The target is a homing endonuclease LAGLIDADG domain-containing protein from Candidatus Pacearchaeota, possibly a single domain of it.

Target sequence: MKLKPSAKMKRRYLLIRGGKKDIENAILDYIGILGWANSSPYFVGQKGKEWILAVNRKELDRVKASFAVYPEKIEVIKVSGTLRGIK

Starting antibody Fv, numbered sequentially along each chain: VH: EVQLVQSGAEVKKPGESLKISCKGSGYDLDNVYIGWVRQMPGKGLEWMGDIYMEDLLITYSEKFKVQVTISADKSISTAYLQWSSLKASDTAMYYCARKRYERIGGQLIYTVYWGQGTLVTVSS VL: DIVMTQTPLSLSVTPGQPASISCRSSQSLVNPYGYAYVHWYLQKPGQSPQLLIYKVSNRASGVPDRFSGSGSGTDFTLKISRVEAEDVGVYYCSQRQQGLQTFGQGTKVEIK

Predicted starting complex, target first:
């Protein structure tokens, strides 16, 4: 039996205030298509006006950096290793 | 065919209130920012603030945040700039601008469309 | 606030000659991958502003290739390779970061 994919693809969950397309464009513009694939960003859902984004743990810092330099405001409110910790 | 049509020129006296408008057409409100820019007579452009049309979140320039109010009515695709008490120094041309980053064919394209301007004259 | 400082503030150019406008930011705007959200606008006499260059060096739709932008760090440049009569007006650089925007003071370009 092969090694479980989940052991190599640990995720972090971000609670983010900002436009959904801004979040996507910031990541793509900063780290490109390959970096997008490596970070595997996925919008889990929305909590009020904030988005819940799941990303590969290894890429968390690069994803956060992409938001910091983006022309529109993208604010990371909370980061958690579990979805429960975001809710 | 994006169009921004601003309300007409205004002549006001100091102390009066004013609300000017910027009505957009030819685009949806998805990921759209409407910004306000002041140009005093013979002077350059000054960014006053933006409103994000999806959730009506407003970001003000520090200089203008206590001087004006930015708002919008999504149902009619209209943004507003408002003074509670005009001063002679508010005499200027005021532009609205629609700003959007759009991903087209894998490239991030920036587009900006401008209204025609609203001249506000404040004099006694 | 990030201050954008343009030089010169006024430029008088013989038709067909090149022109160059400098814009300096009060702090570095370039990200680790070598680009910045610096834009250039032209306001022709009696008109609203129009976007010329976005993200340092990309021409907006319909902008002739005689316009080019470059720069990094704190220093950005707009060049017009051969000035034409239709190029008269006031040129502004601008930056946008974290939802905040500032313009340079403007550079008036005239034909002599």
């Amino acid at each position: 039996m092969k090694l479980k994919p989940s052991a190599k693809m640990k995720r972090r969950y971000l609670l983010i205030r900002g436009g959904k397309k801004d979040i996507e464009n910031a990541i793509l513009d900063y780290i490109g298509i390959l970096g997008w694939a490596n970070s595997s960003p996925y919008f889990v859902g929305q909590k009020g006006k904030e988005w819940i984004l799941a990303v590969n743990r290894k890429e968390l810092d690069r994803v956060k950096a992409s938001f910091a330099v983006y022309p529109e405001k993208i604010e990371v409110i909370k980061v958690s290793g579990t979805l429960r910790g975001i809710k | 065919e994006v169009q921004l049509v601003q309300s007409g020129a205004e002549v006001k006296k100091p102390g009066e209130s004013l609300k000017i408008s910027c009505k957009g057409s030819g685009y949806d409100l998805d990921n759209v920012y409407i910004g306000w820019v002041r140009q005093m007579p013979g002077k350059g452009l000054e960014w006053m603030g933006d409103i994000y049309m999806e959730d009506l979140l407003i970001t003000y320039s520090e200089k203008f945040k206590v001087q004006v109010t930015i708002s919008a009515d999504k149902s009619i695709s209209t943004a507003y700039l408002q003074w509670s008490s005009l001063k002679a120094s508010d005499t200027a041309m005021y532009y609205c601008a629609r700003k959007r980053y759009e991903r087209i064919g894998g490239q991030l394209i920036y587009t900006v469309y401008w209204g025609q301007g609203t001249l506000v004259t404040v004099s006694s | 606030d990030i201050v954008m400082t343009q030089t010169p503030l006024s430029l008088s150019v013989t038709p067909g000659q090149p022109a160059s406008i400098s814009c300096r930011s009060s702090q570095s705007l370039v990200n680790p991958y070598g680009y910045a959200y610096v834009h250039w606008y032209l306001q022709k006499p009696g008109q609203s502003p129009q976007l010329l260059i976005y993200k340092v060096s990309n021409r907006a739709s319909g902008v002739p290739d005689r316009f080019s932008g470059s720069g990094s760090g704190t220093d950005f440049t707009l060049k017009i390779s051969r000035v034409e009569a239709e190029d008269v007006g006031v040129y502004y650089c601008s930056q946008r970061q974290q939802g905040l925007q500032t313009f340079g003071q403007g550079t008036k370009v005239e034909i002599k």

All structures and outcomes here are computed rather than measured, with each effect resting on a model's assessment of the predicted interface.

## Trial 1: VH Arg103

Histidine in place of VH Arg103, in CDR-H3, is predicted to be tolerated. Arginine hydrogen-bonds to target Asn25 and rests against Leu28, both in a helix. Histidine keeps only the Leu28 contact, but the backbone of VH Tyr101 now bonds to Asn25, which may compensate. The starting design remains the incumbent.

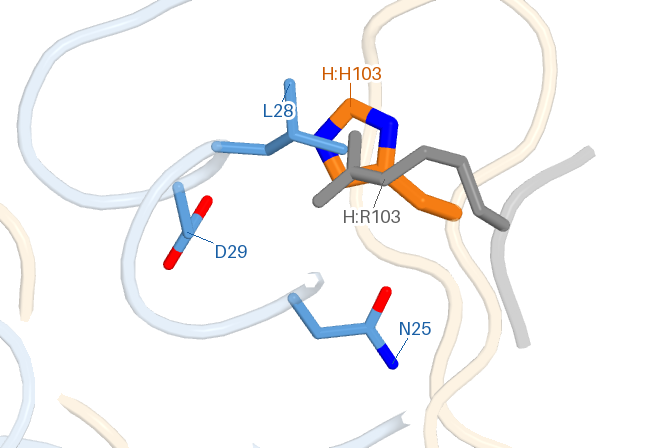
Histidine (orange) in place of VH Arg103 (gray), with target Asn25, Leu28 and Asp29 (blue). Dashes in these pictures mark polar contacts in a single prediction; the text goes by what most predictions agree on, which may be fewer bonds.

## Trial 2: VH Leu57

Serine in place of VH Leu57, in CDR-H2, leaves the prediction about level. Leucine lies against Arg17 on a target strand, while the smaller serine makes no lasting contact, so this packing appears dispensable. The incumbent stays.

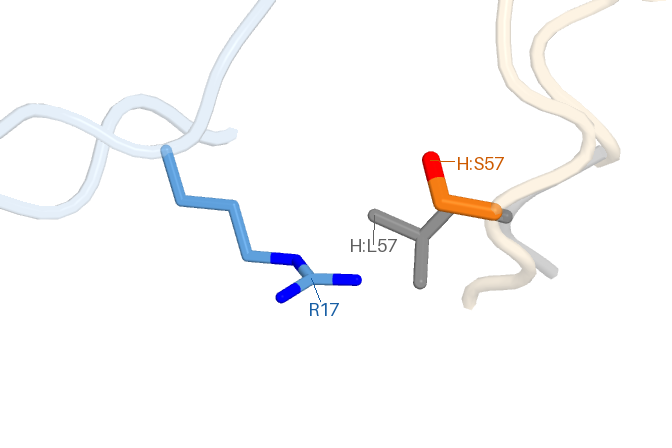
Serine in place of VH Leu57, with target Arg17.

## Trial 3: VH Leu57

Glutamate in place of VH Leu57 brings neither a predicted gain nor a loss. It trades the packing against target Arg17 for a salt bridge to target Lys49, in a loop. Such a pair may barely repay the cost of shedding water. Leucine is kept.

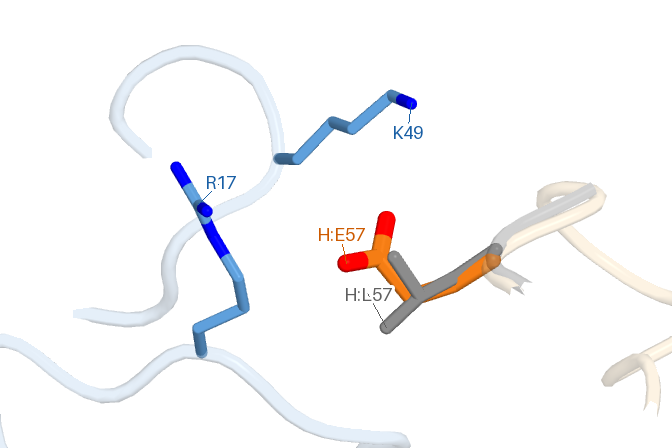
Glutamate in place of VH Leu57, with target Arg17 and Lys49.

## Trial 4: VH Asp30 and Arg103

Serine in place of VH Asp30, in CDR-H1, with asparagine in place of VH Arg103, comes out even in the prediction. Position 30 gives up its packing and salt bridge with target Lys21, and Asn103 only grazes target Asn25 and Leu28. Neither original side chain seems essential, and the incumbent is unchanged.

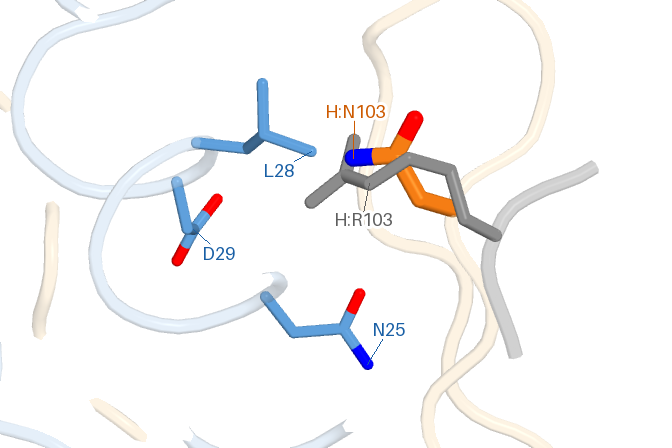
Asparagine in place of VH Arg103, with target Asn25, Leu28 and Asp29.

## Trial 5: VL Pro32

Tryptophan in place of VL Pro32, in CDR-L1, is expected to leave affinity much the same. Proline sits against target Tyr30. Tryptophan does too, adding a hydrogen bond to it and reaching target Arg62. The contacts do not explain why this brings no benefit, and proline stays.

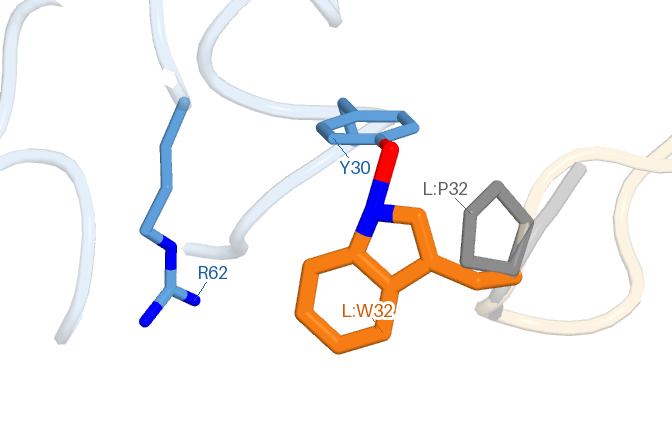
Tryptophan in place of VL Pro32, with target Tyr30 and Arg62.

## Trial 6: VL Tyr35 and Gly99

Lysine in place of VL Tyr35, in CDR-L1, with leucine in place of VL Gly99, in CDR-L3, is favored by the calculation. Tyr35 only brushes target Asp29, and lysine finds no consistent partner, although its charge may suit that acidic neighbor. Leucine exchanges glycine's backbone hydrogen bond to target Pro71 for packing against Glu72 and Lys73 in the same loop.

Elsewhere, VL Tyr37 and Gln98 gain hydrogen bonds to the target backbone, and VH Asp50 no longer sits near the like-charged target Glu72, while VH Arg103 loses its bond to target Asn25. Neither substitution can be credited alone, and both enter the incumbent.

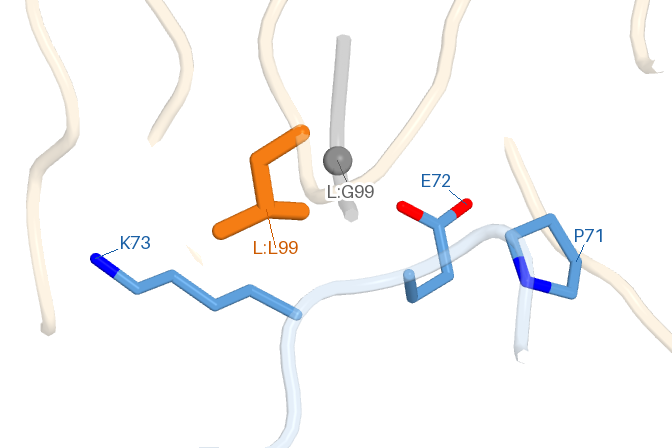
Leucine in place of VL Gly99, with target Pro71, Glu72 and Lys73.

## Trial 7: VH Tyr110

Arginine in place of VH Tyr110, in CDR-H3, is a predicted loss. Tyrosine scarcely meets target Glu72, whereas arginine forms a salt bridge with it. Other polar contacts appear, but VH Leu57 leaves target Arg17 and VL Tyr37 loses its bond to the backbone of target Val69. Glu72 already pairs with VL Arg96, so another cation may crowd the site with positive charge. The incumbent stands.

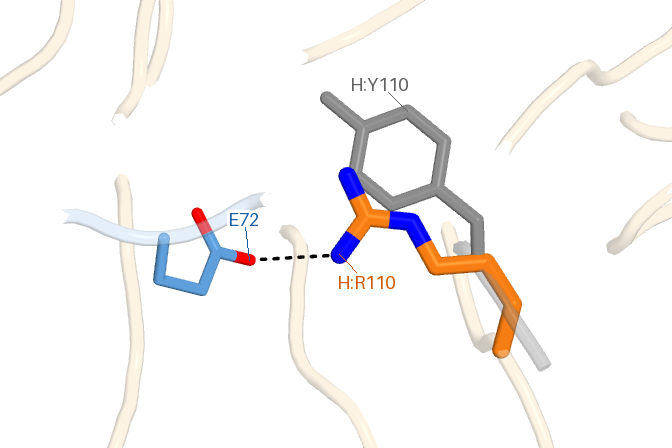
Arginine in place of VH Tyr110, with target Glu72.

## Trial 8: VH Arg103 and VL Arg96

Tyrosine in place of VH Arg103, with lysine in place of VL Arg96 in CDR-L3, comes out ahead in the prediction. Tyrosine extends the packing from target Leu28 to Asp29, and lysine preserves the salt bridge to target Glu72. VH Leu57 loses contact with target Arg17. A flat ring may fit the helix better than a flexible arginine, but lysine could equally be responsible. Both are carried forward.

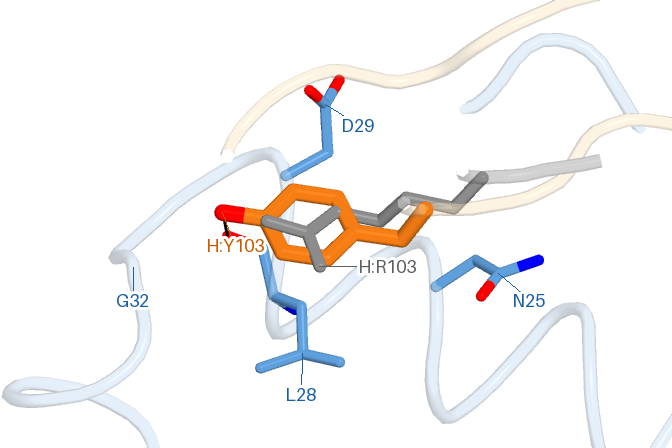
Tyrosine in place of VH Arg103, with target Asn25, Leu28, Asp29 and Gly32.

## Trial 9: VL Tyr33 and Gln97

Phenylalanine in place of VL Tyr33, in CDR-L1, with arginine in place of VL Gln97, in CDR-L3, is predicted to be severely damaging. Without the hydroxyl, the ring loses its hydrogen bond to target Tyr30, though it still lies against that residue and reaches Ile31 beside it. Gln97 skims target Pro71, and arginine makes only glancing contact from Val69 to Pro71. VH Tyr103 and Leu108 also lose some packing.

The missing hydroxyl or a poorly paired new charge could contribute, but the contacts do not clearly account for so large a drop. Neither substitution is kept.

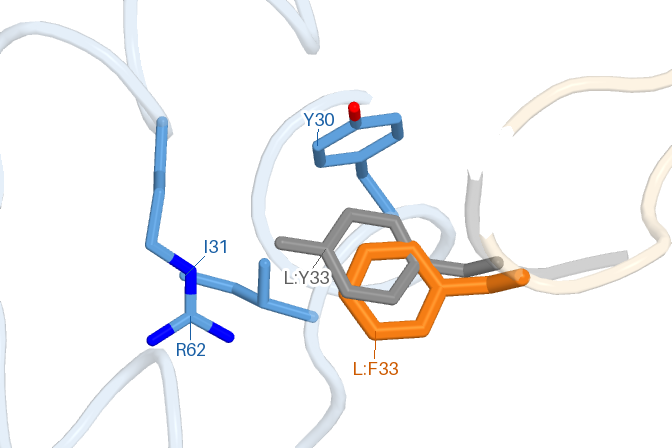
Phenylalanine in place of VL Tyr33, with the old binder laid onto the new pose beside target Tyr30, Ile31 and Arg62.

## Trial 10: VL Leu99

Glycine in place of VL Leu99, a return to the starting residue, is expected to enhance affinity. Packing against target Lys73 gives way to the backbone hydrogen bond with target Pro71. VH Tyr33 also settles against target Asp22 and VL Asn31 against target Tyr30, although VH Asp50 again approaches target Glu72.

Having no side chain may let CDR-L3 fit the target backbone more closely. The result also suggests that Lys35 drove the predicted gain in trial 6, though the background has since changed. This variant becomes the incumbent.

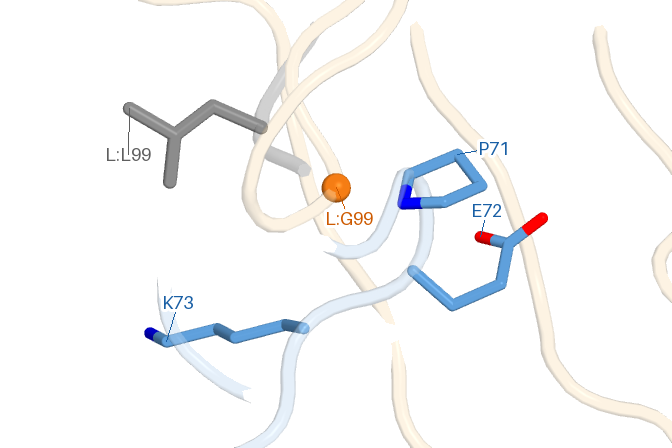
Glycine in place of VL Leu99, with target Pro71, Glu72 and Lys73.

## Trial 11: VH Gln107 and VL Pro32

Lysine in place of VH Gln107, in CDR-H3, with glycine in place of VL Pro32, is predicted to be tolerated. Neither residue at 107 engages the target steadily, and glycine drops proline's now faint contact with target Tyr30. VL Asn31 and Lys35 lose packing against target Tyr30 and Asp29, respectively, at no evident cost. The incumbent is retained.

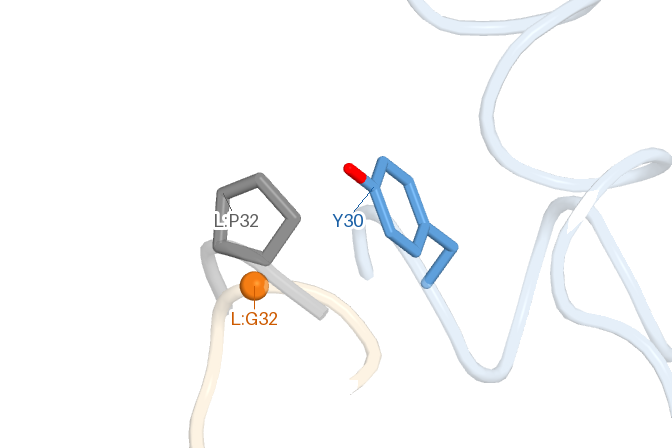
Glycine in place of VL Pro32, with target Tyr30.

## Trial 12: VH Tyr101 and VL Tyr37

Tryptophan in place of VH Tyr101, in CDR-H3, with arginine in place of VL Tyr37, in CDR-L1, is strongly disfavored by the calculation. Tryptophan retains the backbone bond to target Asn25 and the packing against Pro71, and adds Glu72. Tyr37 hydrogen-bonds to target Asp29 while covering Tyr70 and Pro71. Arginine makes a salt bridge to Asp29 but abandons Tyr70, and VL Lys35 and Lys55 both lose Asp29.

Arginine may be displacing those lysines, though tryptophan's bulk could also matter. Both tyrosines stay.

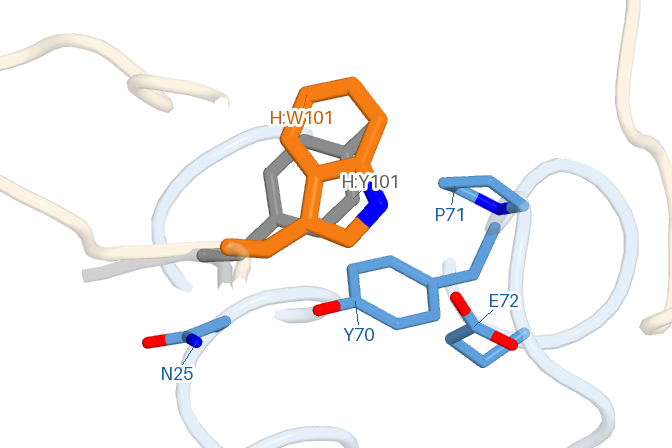
Tryptophan in place of VH Tyr101, with target Asn25, Tyr70, Pro71 and Glu72.

## Trial 13: VH Tyr52 and VL Tyr33

Glutamine in place of VH Tyr52, in CDR-H2, with tryptophan in place of VL Tyr33, is neutral in the calculation. Glutamine gives up tyrosine's contact with target Gly19. Tryptophan stays against target Tyr30, hydrogen-bonds to its backbone and extends to Ile31, while VH Tyr101 loses its bond to target Asn25. The substitutions may each be harmless or may offset one another. Neither is adopted.

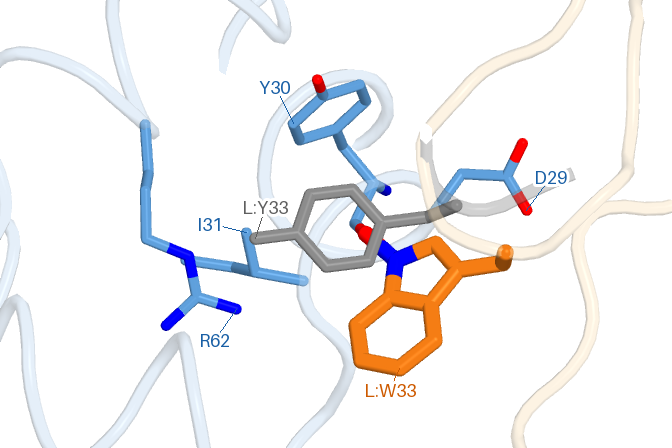
Tryptophan in place of VL Tyr33, with target Asp29, Tyr30, Ile31 and Arg62.

## Trial 14: VH Tyr103 and VL Lys96

Valine in place of VH Tyr103, with tryptophan in place of VL Lys96, gives a large predicted loss. In the incumbent, Tyr103 rests on target Leu28, and Lys96 lies along target Pro71 and Glu72, forming a salt bridge to the latter. The variant cannot be placed reliably on the target, so its contacts are unknown. Since position 103 accepts varied residues, a bulky, uncharged ring at 96 is the likelier cause, but valine is not cleared. The incumbent holds.

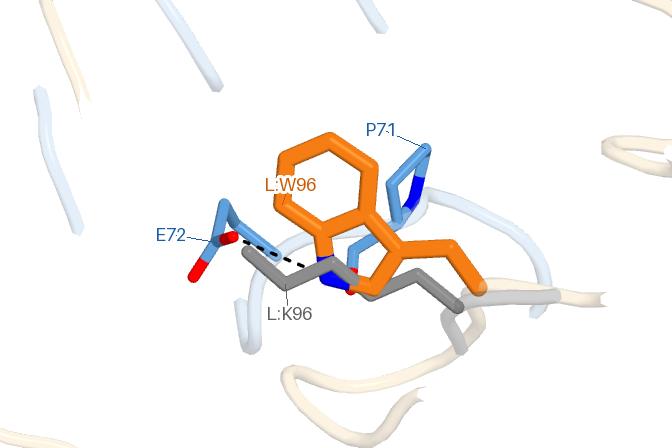
Tryptophan in place of VL Lys96, with target Pro71 and Glu72.

## Trial 15: VH Tyr33 and VL Gly99

Asparagine in place of VH Tyr33, in CDR-H1, with lysine in place of VL Gly99, comes out far behind in the prediction. Tyrosine spans target Asp22 and Glu72, hydrogen-bonding to Asp22, whereas the shorter asparagine bonds only to Glu72. Lysine keeps the backbone bond to target Pro71 and adds packing against Glu72 and Lys73, but VL Gln98 loses its own backbone bond to Pro71. Removing the ring, disturbing CDR-L3 or both could be responsible. Neither substitution is carried forward.

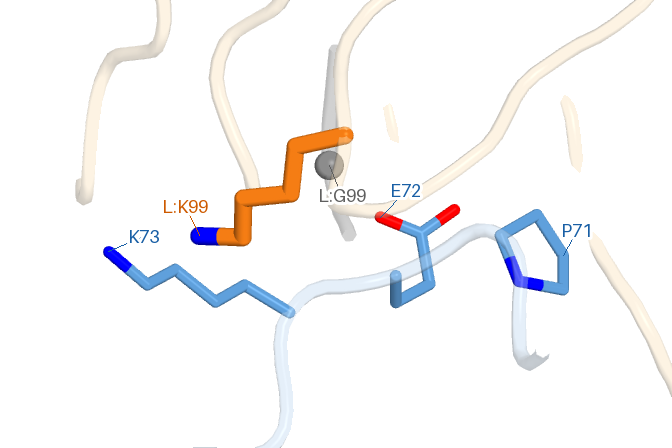
Lysine in place of VL Gly99, with target Pro71, Glu72 and Lys73.

## The resulting design

The best design overall is the incumbent from trial 10, which comes out far ahead of the start in the prediction and has a confidently modelled interface. It carries tyrosine in place of VH Arg103 and lysine in place of both VL Tyr35 and VL Arg96.

Final sequence: VH: EVQLVQSGAEVKKPGESLKISCKGSGYDLDNVYIGWVRQMPGKGLEWMGDIYMEDLLITYSEKFKVQVTISADKSISTAYLQWSSLKASDTAMYYCARKRYEYIGGQLIYTVYWGQGTLVTVSS VL: DIVMTQTPLSLSVTPGQPASISCRSSQSLVNPYGKAYVHWYLQKPGQSPQLLIYKVSNRASGVPDRFSGSGSGTDFTLKISRVEAEDVGVYYCSQKQQGLQTFGQGTKVEIK

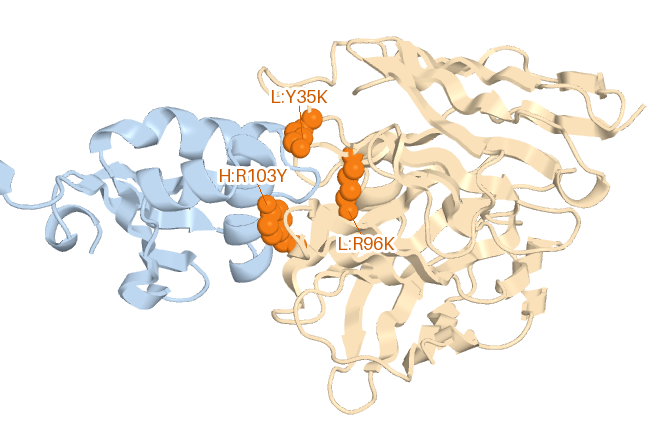
The final complex, with the target pale blue, the binder pale orange and the side chains that differ from the start as orange spheres.

The predictions favor a binder that holds both the target helix from Asp22 to Tyr30 and the target loop from Tyr70 to Glu72. Tyrosines at VH 33, VH 101 and VL 37 bridge these surfaces through packing and hydrogen bonds. VL Gln98 and Gly99 pair with the loop's backbone, and glycine is preferred to leucine at 99. The favored arrangement also has lysine at VL 96 for target Glu72, lysines at VL 35 and 55 around target Asp29, tyrosine at VH 103 over target Leu28, and an aromatic hydrogen-bond donor at VL 33 beside target Tyr30.

VH 30, 52, 57 and 107 and VL 32 appear permissive, without a predicted gain from the substitutions tried. The calculations argue against arginine at VH 110. Less certainly, because these substitutions come in pairs, they also argue against arginine at VL 37 or 97, tryptophan at VL 96, and replacing the bridging tyrosines. An added salt bridge is not enough by itself to improve the prediction, particularly where the target's acidic residue already has a partner.